Substitutions in a minibinder against a VRR-NUC domain-containing protein

The target was a VRR-NUC domain-containing protein.

Target sequence: MTLEQKIQNDIMVAMARHGCTVFRSNAGTVQTKFGTVIKLAPKGWPDITGFRHSDGKIILIEVKNETGKLRKDQIKFQKFIENKPVLYGVCRSVEDAIGLIESN

Starting binder sequence: EEYEVDLNNPITVKDKDGKEVEYMVGYATYVDEDGNFKEEYYLFKYDSKKNEAKMLFEITEKQANELDELDEDKAEKKLLEILEEKGKI

Here is the predicted structure of the unmutated complex.
């Protein structure tokens, strides 16, 4: 398992334990491996999507390892979303994700 | 049999004509007949017209880790090496 995948998995578990429902934005369930095609979220969309149960706010989490940087399309998404009433964050740890949903 | 697939951010390479082509690393997970959780790693090719990724071939965990950890230039070089090894370029 890559470091970024592990961080993403740990965040998913933590969000579920902290009153949120979340899912992976670019994922699918397939019947066979060969010929598999996955439909993606819009370009620049964060890795994790969901909502907080207490108020229904949308959660959008971009996951990066310690040195990871946002791509151009992710920066465009960040600028678009920064003034919207949603919980958006770039998270490098479970602590980052918990801080996001508890501070707002 | 069902497989869950999760895709990472794209890696861009230039082909021999200088055209940009995007690839992604996918994690295919499933539970085998004995109840064991399994992870497999695949290279996917991005189709920007359909906003879709198509599975190409399996890669090793070491290769997936390298592509995830390397900076953009080094990740492109590593990806080109993998593609040449598989006869894709």
């Amino acid at each position: 398992m890559t470091l970024e995948q592990k961080i993403q998995n740990d965040i998913m578990v933590a969000m579920a334990r902290h009153g949120c429902t979340v899912f992976r934005s670019n994922a699918g369930t397939v019947q066979t491996k060969f010929g598999t095609v996955i439909k993606l979220a819009p370009k620049g969309w964060p890795d994790i999507t969901g909502f907080r149960h207490s108020d229904g706010k949308i959660i959008l989490i971009e996951v990066k390892n310690e040195t990871g940087k946002l791509r151009k399309d992710q920066i465009k998404f960040q600028k678009f979303i920064e003034n919207k009433p949603v919980l958006y964050g770039v998270c490098r740890s479970v602590e980052d994700a918990i801080g996001l949903i508890e501070s707002n | 049999e069902e497989y869950e697939v999760d895709l990472n951010n794209p890696i861009t390479v230039k082909d021999k004509d200088g055209k940009e082509v995007e690839y992604m690393v996918g994690y295919a997970t499933y539970v085998d007949e004995d109840g064991n959780f399994k992870e497999e790693y695949y290279l996917f090719k991005y189709d920007s017209k359909k906003n879709e990724a198509k599975m190409l071939f399996e890669i090793t965990e070491k290769q997936a880790n390298e592509l995830d950890e390397l900076d953009e230039d080094k990740a492109e070089k590593k990806l080109l090496e993998i593609l040449e090894e598989k006869g894709k370029i």

All structures and binding outcomes reported here were computed predictions, not measurements.

The first variant, E22K, reversed the charge of a third-strand binder residue that formed a salt bridge with target K43. Its predicted effect on binding was unfavorable relative to the reference, meaning the best design so far, here the starting binder. K22 paired with target D73 instead, and binder N9 lost its contacts with target R71 and Q74. The new ion pair apparently did not repay these losses.

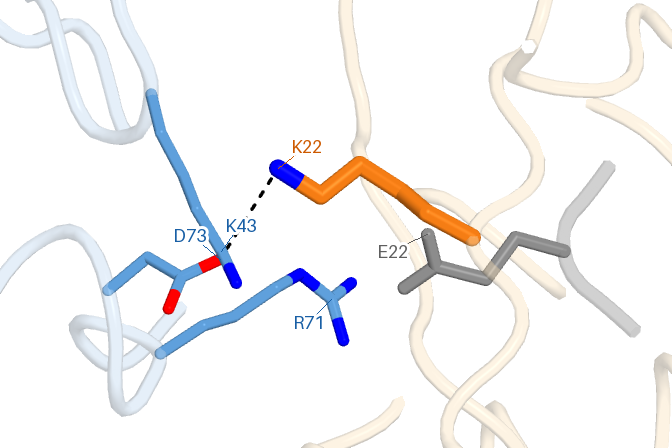
E22K with target K43, R71 and D73, showing the old side chain in gray, the new one in orange and target residues in blue. Each close-up shows one of several predicted models, with close polar atoms joined by dashes; a bond that most other predictions lack is treated as absent in the text.

D68S changed a residue in the binder's first helix that rested against target T2, near the like charge of target E4. With this substitution, binding was expected to be comparable, and the reference was kept. S68 only grazed target T2 and N65, so relief of repulsion may have been offset by lost packing.

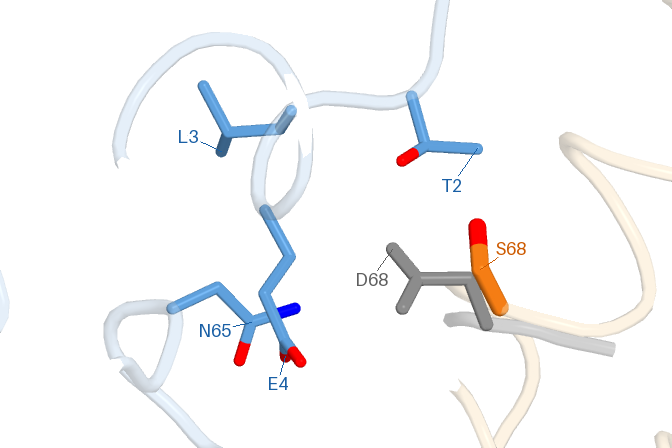
D68S with target T2, L3, E4 and N65.

M55Y altered the binder's fifth strand, where methionine lay against target K33 and T36 and shared a backbone hydrogen bond with T36. The variant was predicted to underperform the reference by a wide margin. It could not be placed reliably on the target, leaving the cause uncertain, although a rigid ring might not fit where flexible methionine did.

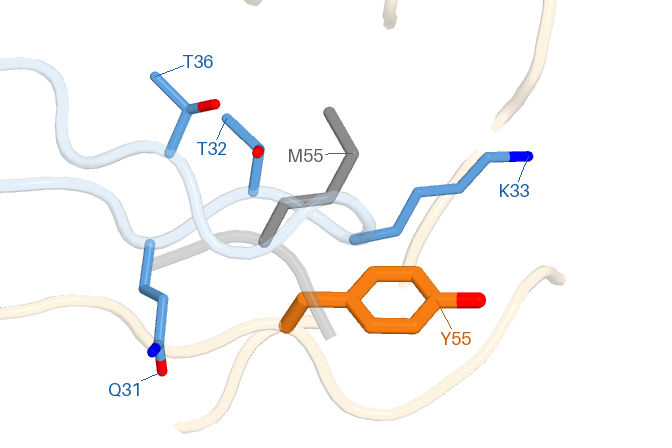
M55Y with target Q31, T32, K33 and T36.

In the same strand, A53K replaced an alanine whose backbone paired with target I38. Once it was made, the binder was predicted to grip far more loosely than the reference. Again no dependable bound arrangement emerged. A long, charged side chain may have obstructed the close approach that strand pairing requires.

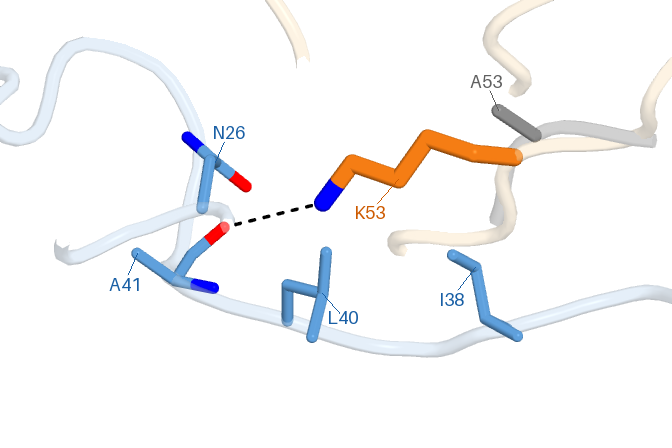
A53K with target N26, I38, L40 and A41.

V5T added a hydroxyl in the binder's first strand, at a residue hydrogen-bonded through its backbone to target G28. When it was introduced, predicted binding weakened. T5 kept that bond and touched target I38, while binder Y3 lost contact with target Q31. A polar group was possibly ill-suited to this nonpolar neighborhood.

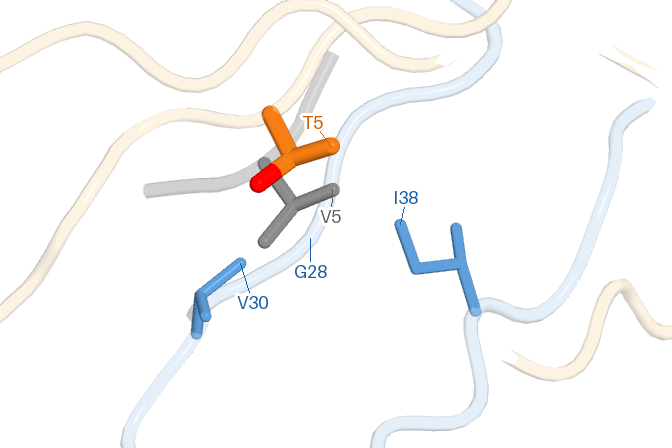
V5T with target G28, V30 and I38.

N9E placed a charge at a binder loop residue that contacted target R71 and hydrogen-bonded to Q74. The modelled complex formed about as readily, and the substitution was not retained. E9 kept the Q74 bond and gained a salt bridge with target K64, but lay near target E4 and E62. Attraction and repulsion plausibly cancelled.

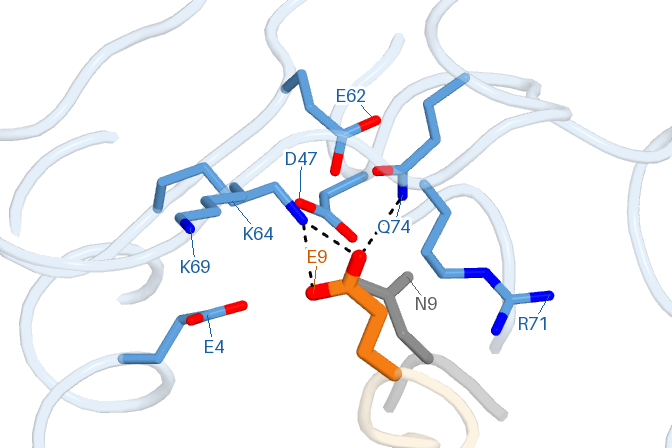
N9E with target E4, D47, E62, K64, K69, R71 and Q74.

P10Y replaced the next loop residue of the binder, whose backbone hydrogen-bonded to target R71. The predicted effect was favorable, and this variant became the reference. Y10 preserved the bond and laid its ring against target L40 and K43. The gain probably came from covering leucine and the hydrocarbon stem of lysine, which proline had not reached.

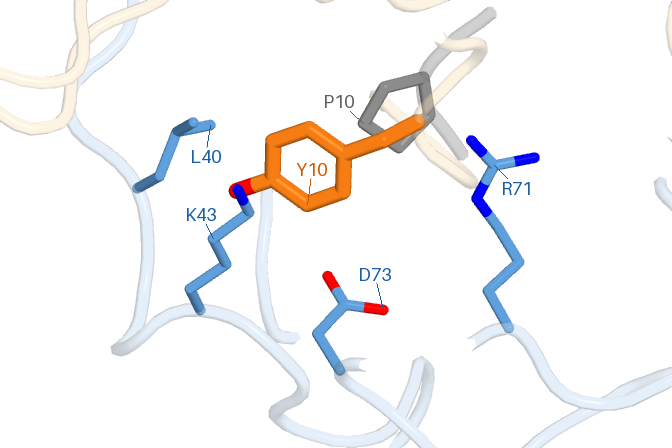
P10Y with target L40, K43, R71 and D73.

V5S shortened binder V5, which in the new reference touched target I38 as well as pairing with G28. Binding was expected to be poorer with this substitution. S5 kept only the backbone bond, and binder Y10 lost contact with target L40. Together with V5T, this suggested that the site preferred a fully nonpolar side chain.

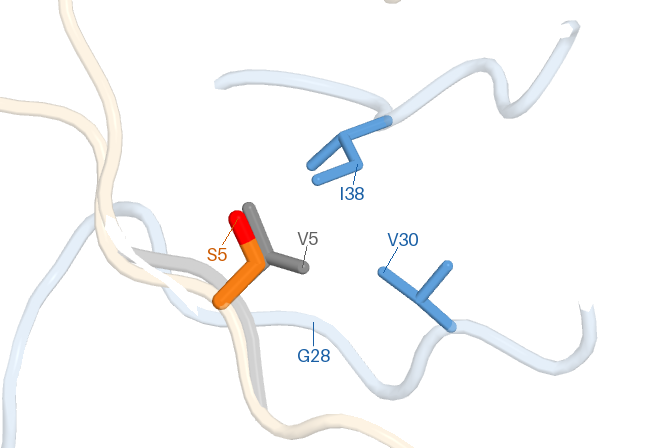
V5S with target G28, V30 and I38.

N9R replaced the binder asparagine that now hydrogen-bonded to target E4, K64 and Q74. The variant was predicted to underperform the reference. R9 made no lasting target contact. Since glutamate had been tolerated, arginine was perhaps too long, or was repelled by target K64 and R71.

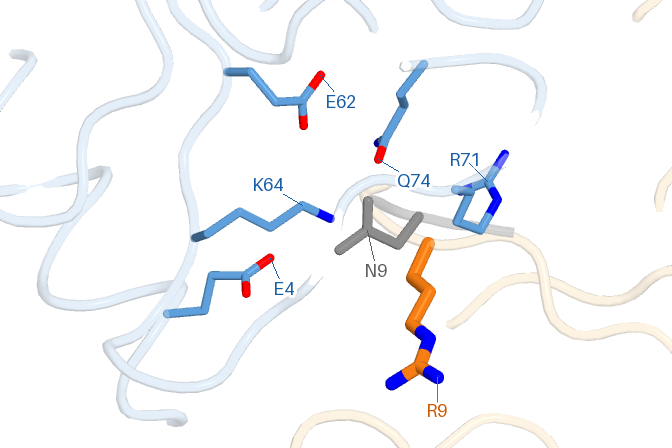
N9R with target E4, E62, K64, R71 and Q74.

E69M changed a first-helix binder residue that only brushed target N65 and T67. The resulting binder was predicted to grip about as tightly as the reference, which was kept. M69 was equally peripheral, consistent with this side chain contributing little at that stage.

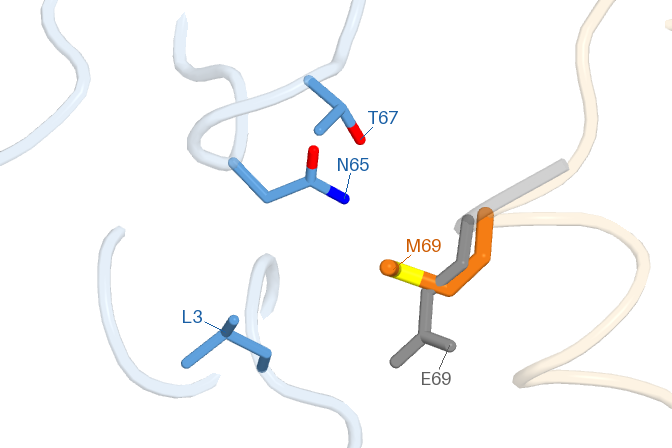
E69M with target L3, N65 and T67.

Y46W enlarged a ring in the binder's fourth strand that sat against target L40 and K43. When it was introduced, predicted binding was greatly weakened. W46 retained contact with K43 but not L40, suggesting that the bulkier indole could not settle against the leucine.

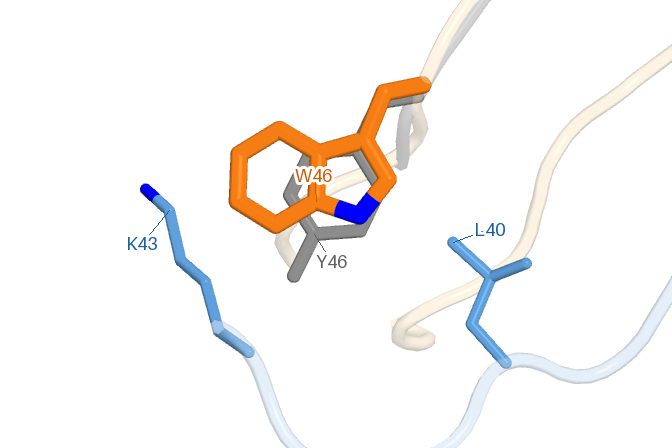
Y46W with target L40 and K43.

D6Y replaced a first-strand binder aspartate that hydrogen-bonded to target Q5 and formed a salt bridge with R24. The modelled complex formed more readily, and the substitution joined P10Y in the reference. Y6 lay across target Q5, R24 and A27, while the backbones of binder L67 and L70 gained hydrogen bonds to target R71. Broader packing and these added bonds apparently outweighed the exposed ion pair.

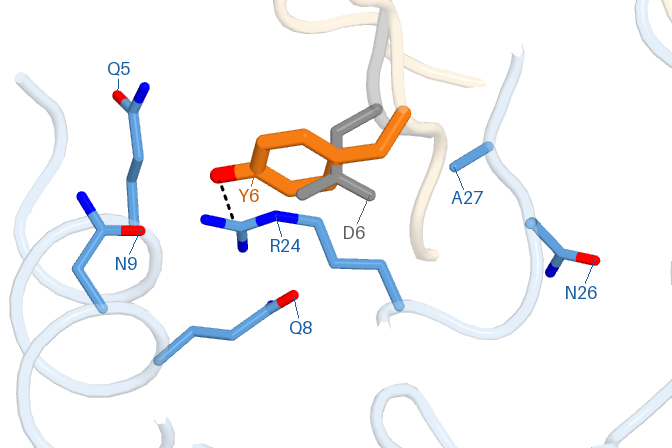
D6Y with target Q5, Q8, N9, R24, N26 and A27.

T12L altered a second-strand binder residue with no persistent target contact. Its predicted effect was strongly unfavorable. L12 did not engage the target either, and contacts elsewhere shifted both ways, with binder N9 losing target K64 and R71. These shifts did not clearly explain so large a decline.

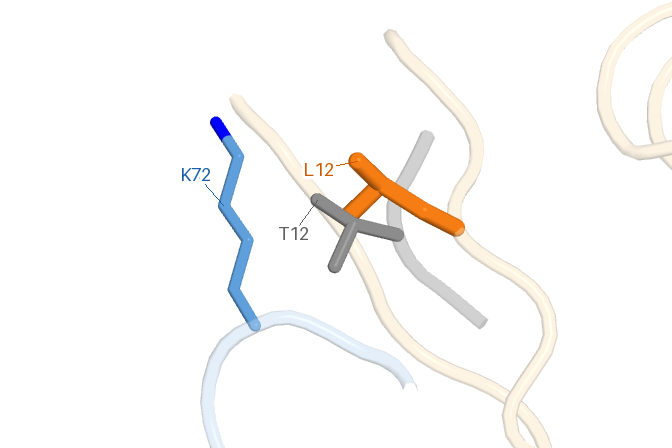
T12L with target K72.

N65S shortened a first-helix binder residue that rested on target T2. Binding was expected to be better with this substitution, and it was carried forward. S65 still touched T2, binder E69 gained hydrogen bonds to target T2 and the L3 backbone, and binder D68 no longer lay close to target E4. The smaller residue may have let the helix seat more favorably.

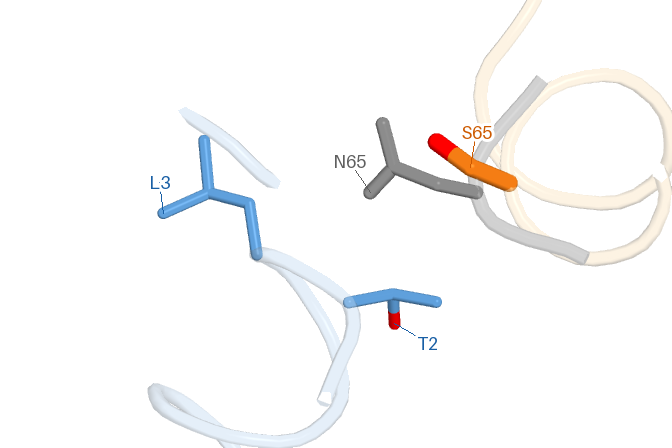
N65S with target T2 and L3.

Y42A removed a fourth-strand binder ring that both leaned on and hydrogen-bonded to target K33. The variant was predicted to underperform the reference. A42 did not reach the target, and a new salt bridge from binder E58 to K33 apparently could not replace the tyrosine.

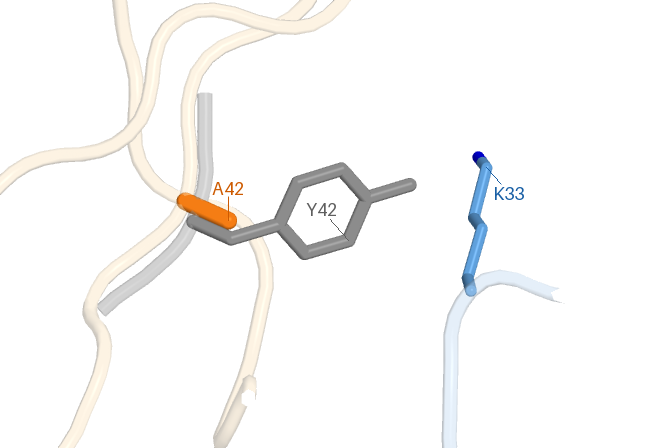
Y42A with target K33.

Y10P restored the binder's original proline in place of the ring covering target L40 and K43. Once it was made, the binder was predicted to grip much more loosely than the reference. P10 made only glancing contact with target R71, supporting the inference that the tyrosine's packing mattered.

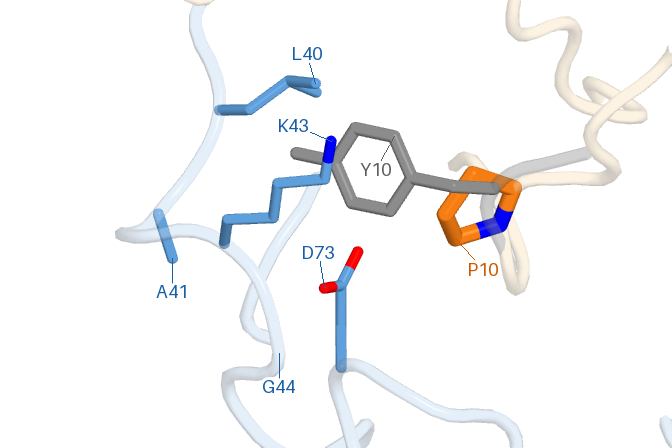
Y10P with target L40, A41, K43, G44 and D73.

Y3R replaced a first-strand binder tyrosine that paired with the backbone of target V30 and lay against V30 and K33. When it was introduced, predicted binding weakened. R3 kept the backbone bond but shifted its side chain to target T32. Lost ring packing and a positive charge near K33 were plausible causes.

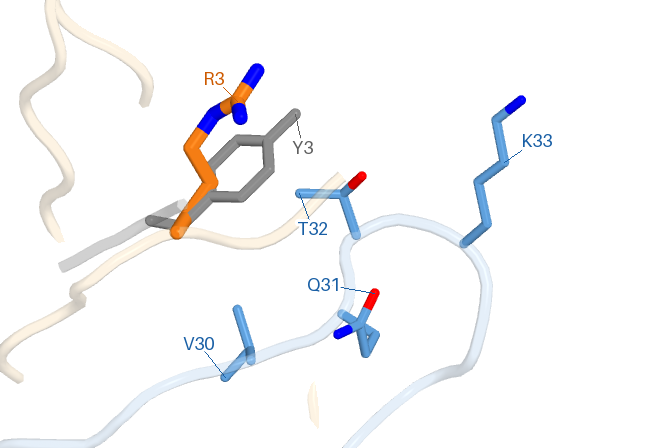
Y3R with target V30, Q31, T32 and K33.

N8I changed a binder loop residue that hydrogen-bonded to target Q8 and touched D47. The modelled complex formed less readily. I8 rested on target E4 instead, and neighboring binder Y6 and N9 lost hydrogen bonds to target Q5 and K64, respectively. A side chain unable to hydrogen-bond probably suited this polar patch poorly.

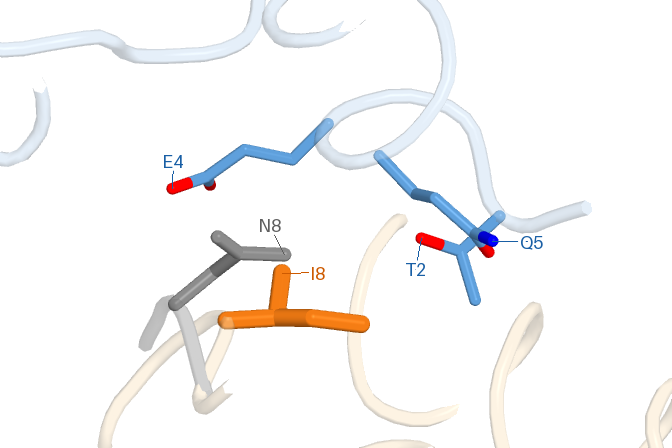
N8I with target T2, E4 and Q5, with the old binder superimposed on the new pose.

The best design overall combined P10Y, D6Y and N65S. It had a confidently modelled interface and was predicted to bind far better than the starting binder.

Final binder sequence: EEYEVYLNNYITVKDKDGKEVEYMVGYATYVDEDGNFKEEYYLFKYDSKKNEAKMLFEITEKQASELDELDEDKAEKKLLEILEEKGKI

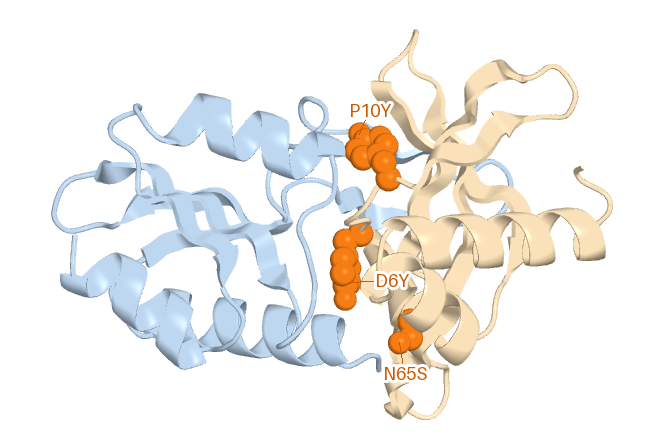
The whole final complex, with the target in pale blue, the binder in pale orange and side chains that differ from the start as orange spheres.

Taken together, the predictions favored a binder that paired its backbone with the target on two fronts: positions 3, 5 and 7 with target V30, G28 and N26, and positions 51, 53 and 55 with target L40, I38 and T36. Along these strands they favored nonpolar valine at 5, small alanine at 53 and flexible methionine at 55. Tyrosines suited binder positions 10 and 46 beside target L40, position 6 over target R24 and A27, and positions 3 and 42 against target K33. Hydrogen-bonding side chains suited binder positions 8 and 9, glutamate suited 22 opposite target K43, and small serine suited 65 beside target T2.

The predictions disfavored positive charge at binder positions 3, 9, 22 and 53, hydroxyls at 5, larger rings at 46 and 55, isoleucine at 8, and removal of the ring at 10 or 42. Leucine at 12 was also disfavored despite lying outside the interface. A new salt bridge alone did not ensure better predicted binding, whereas well-fitted aromatic packing was repeatedly favored.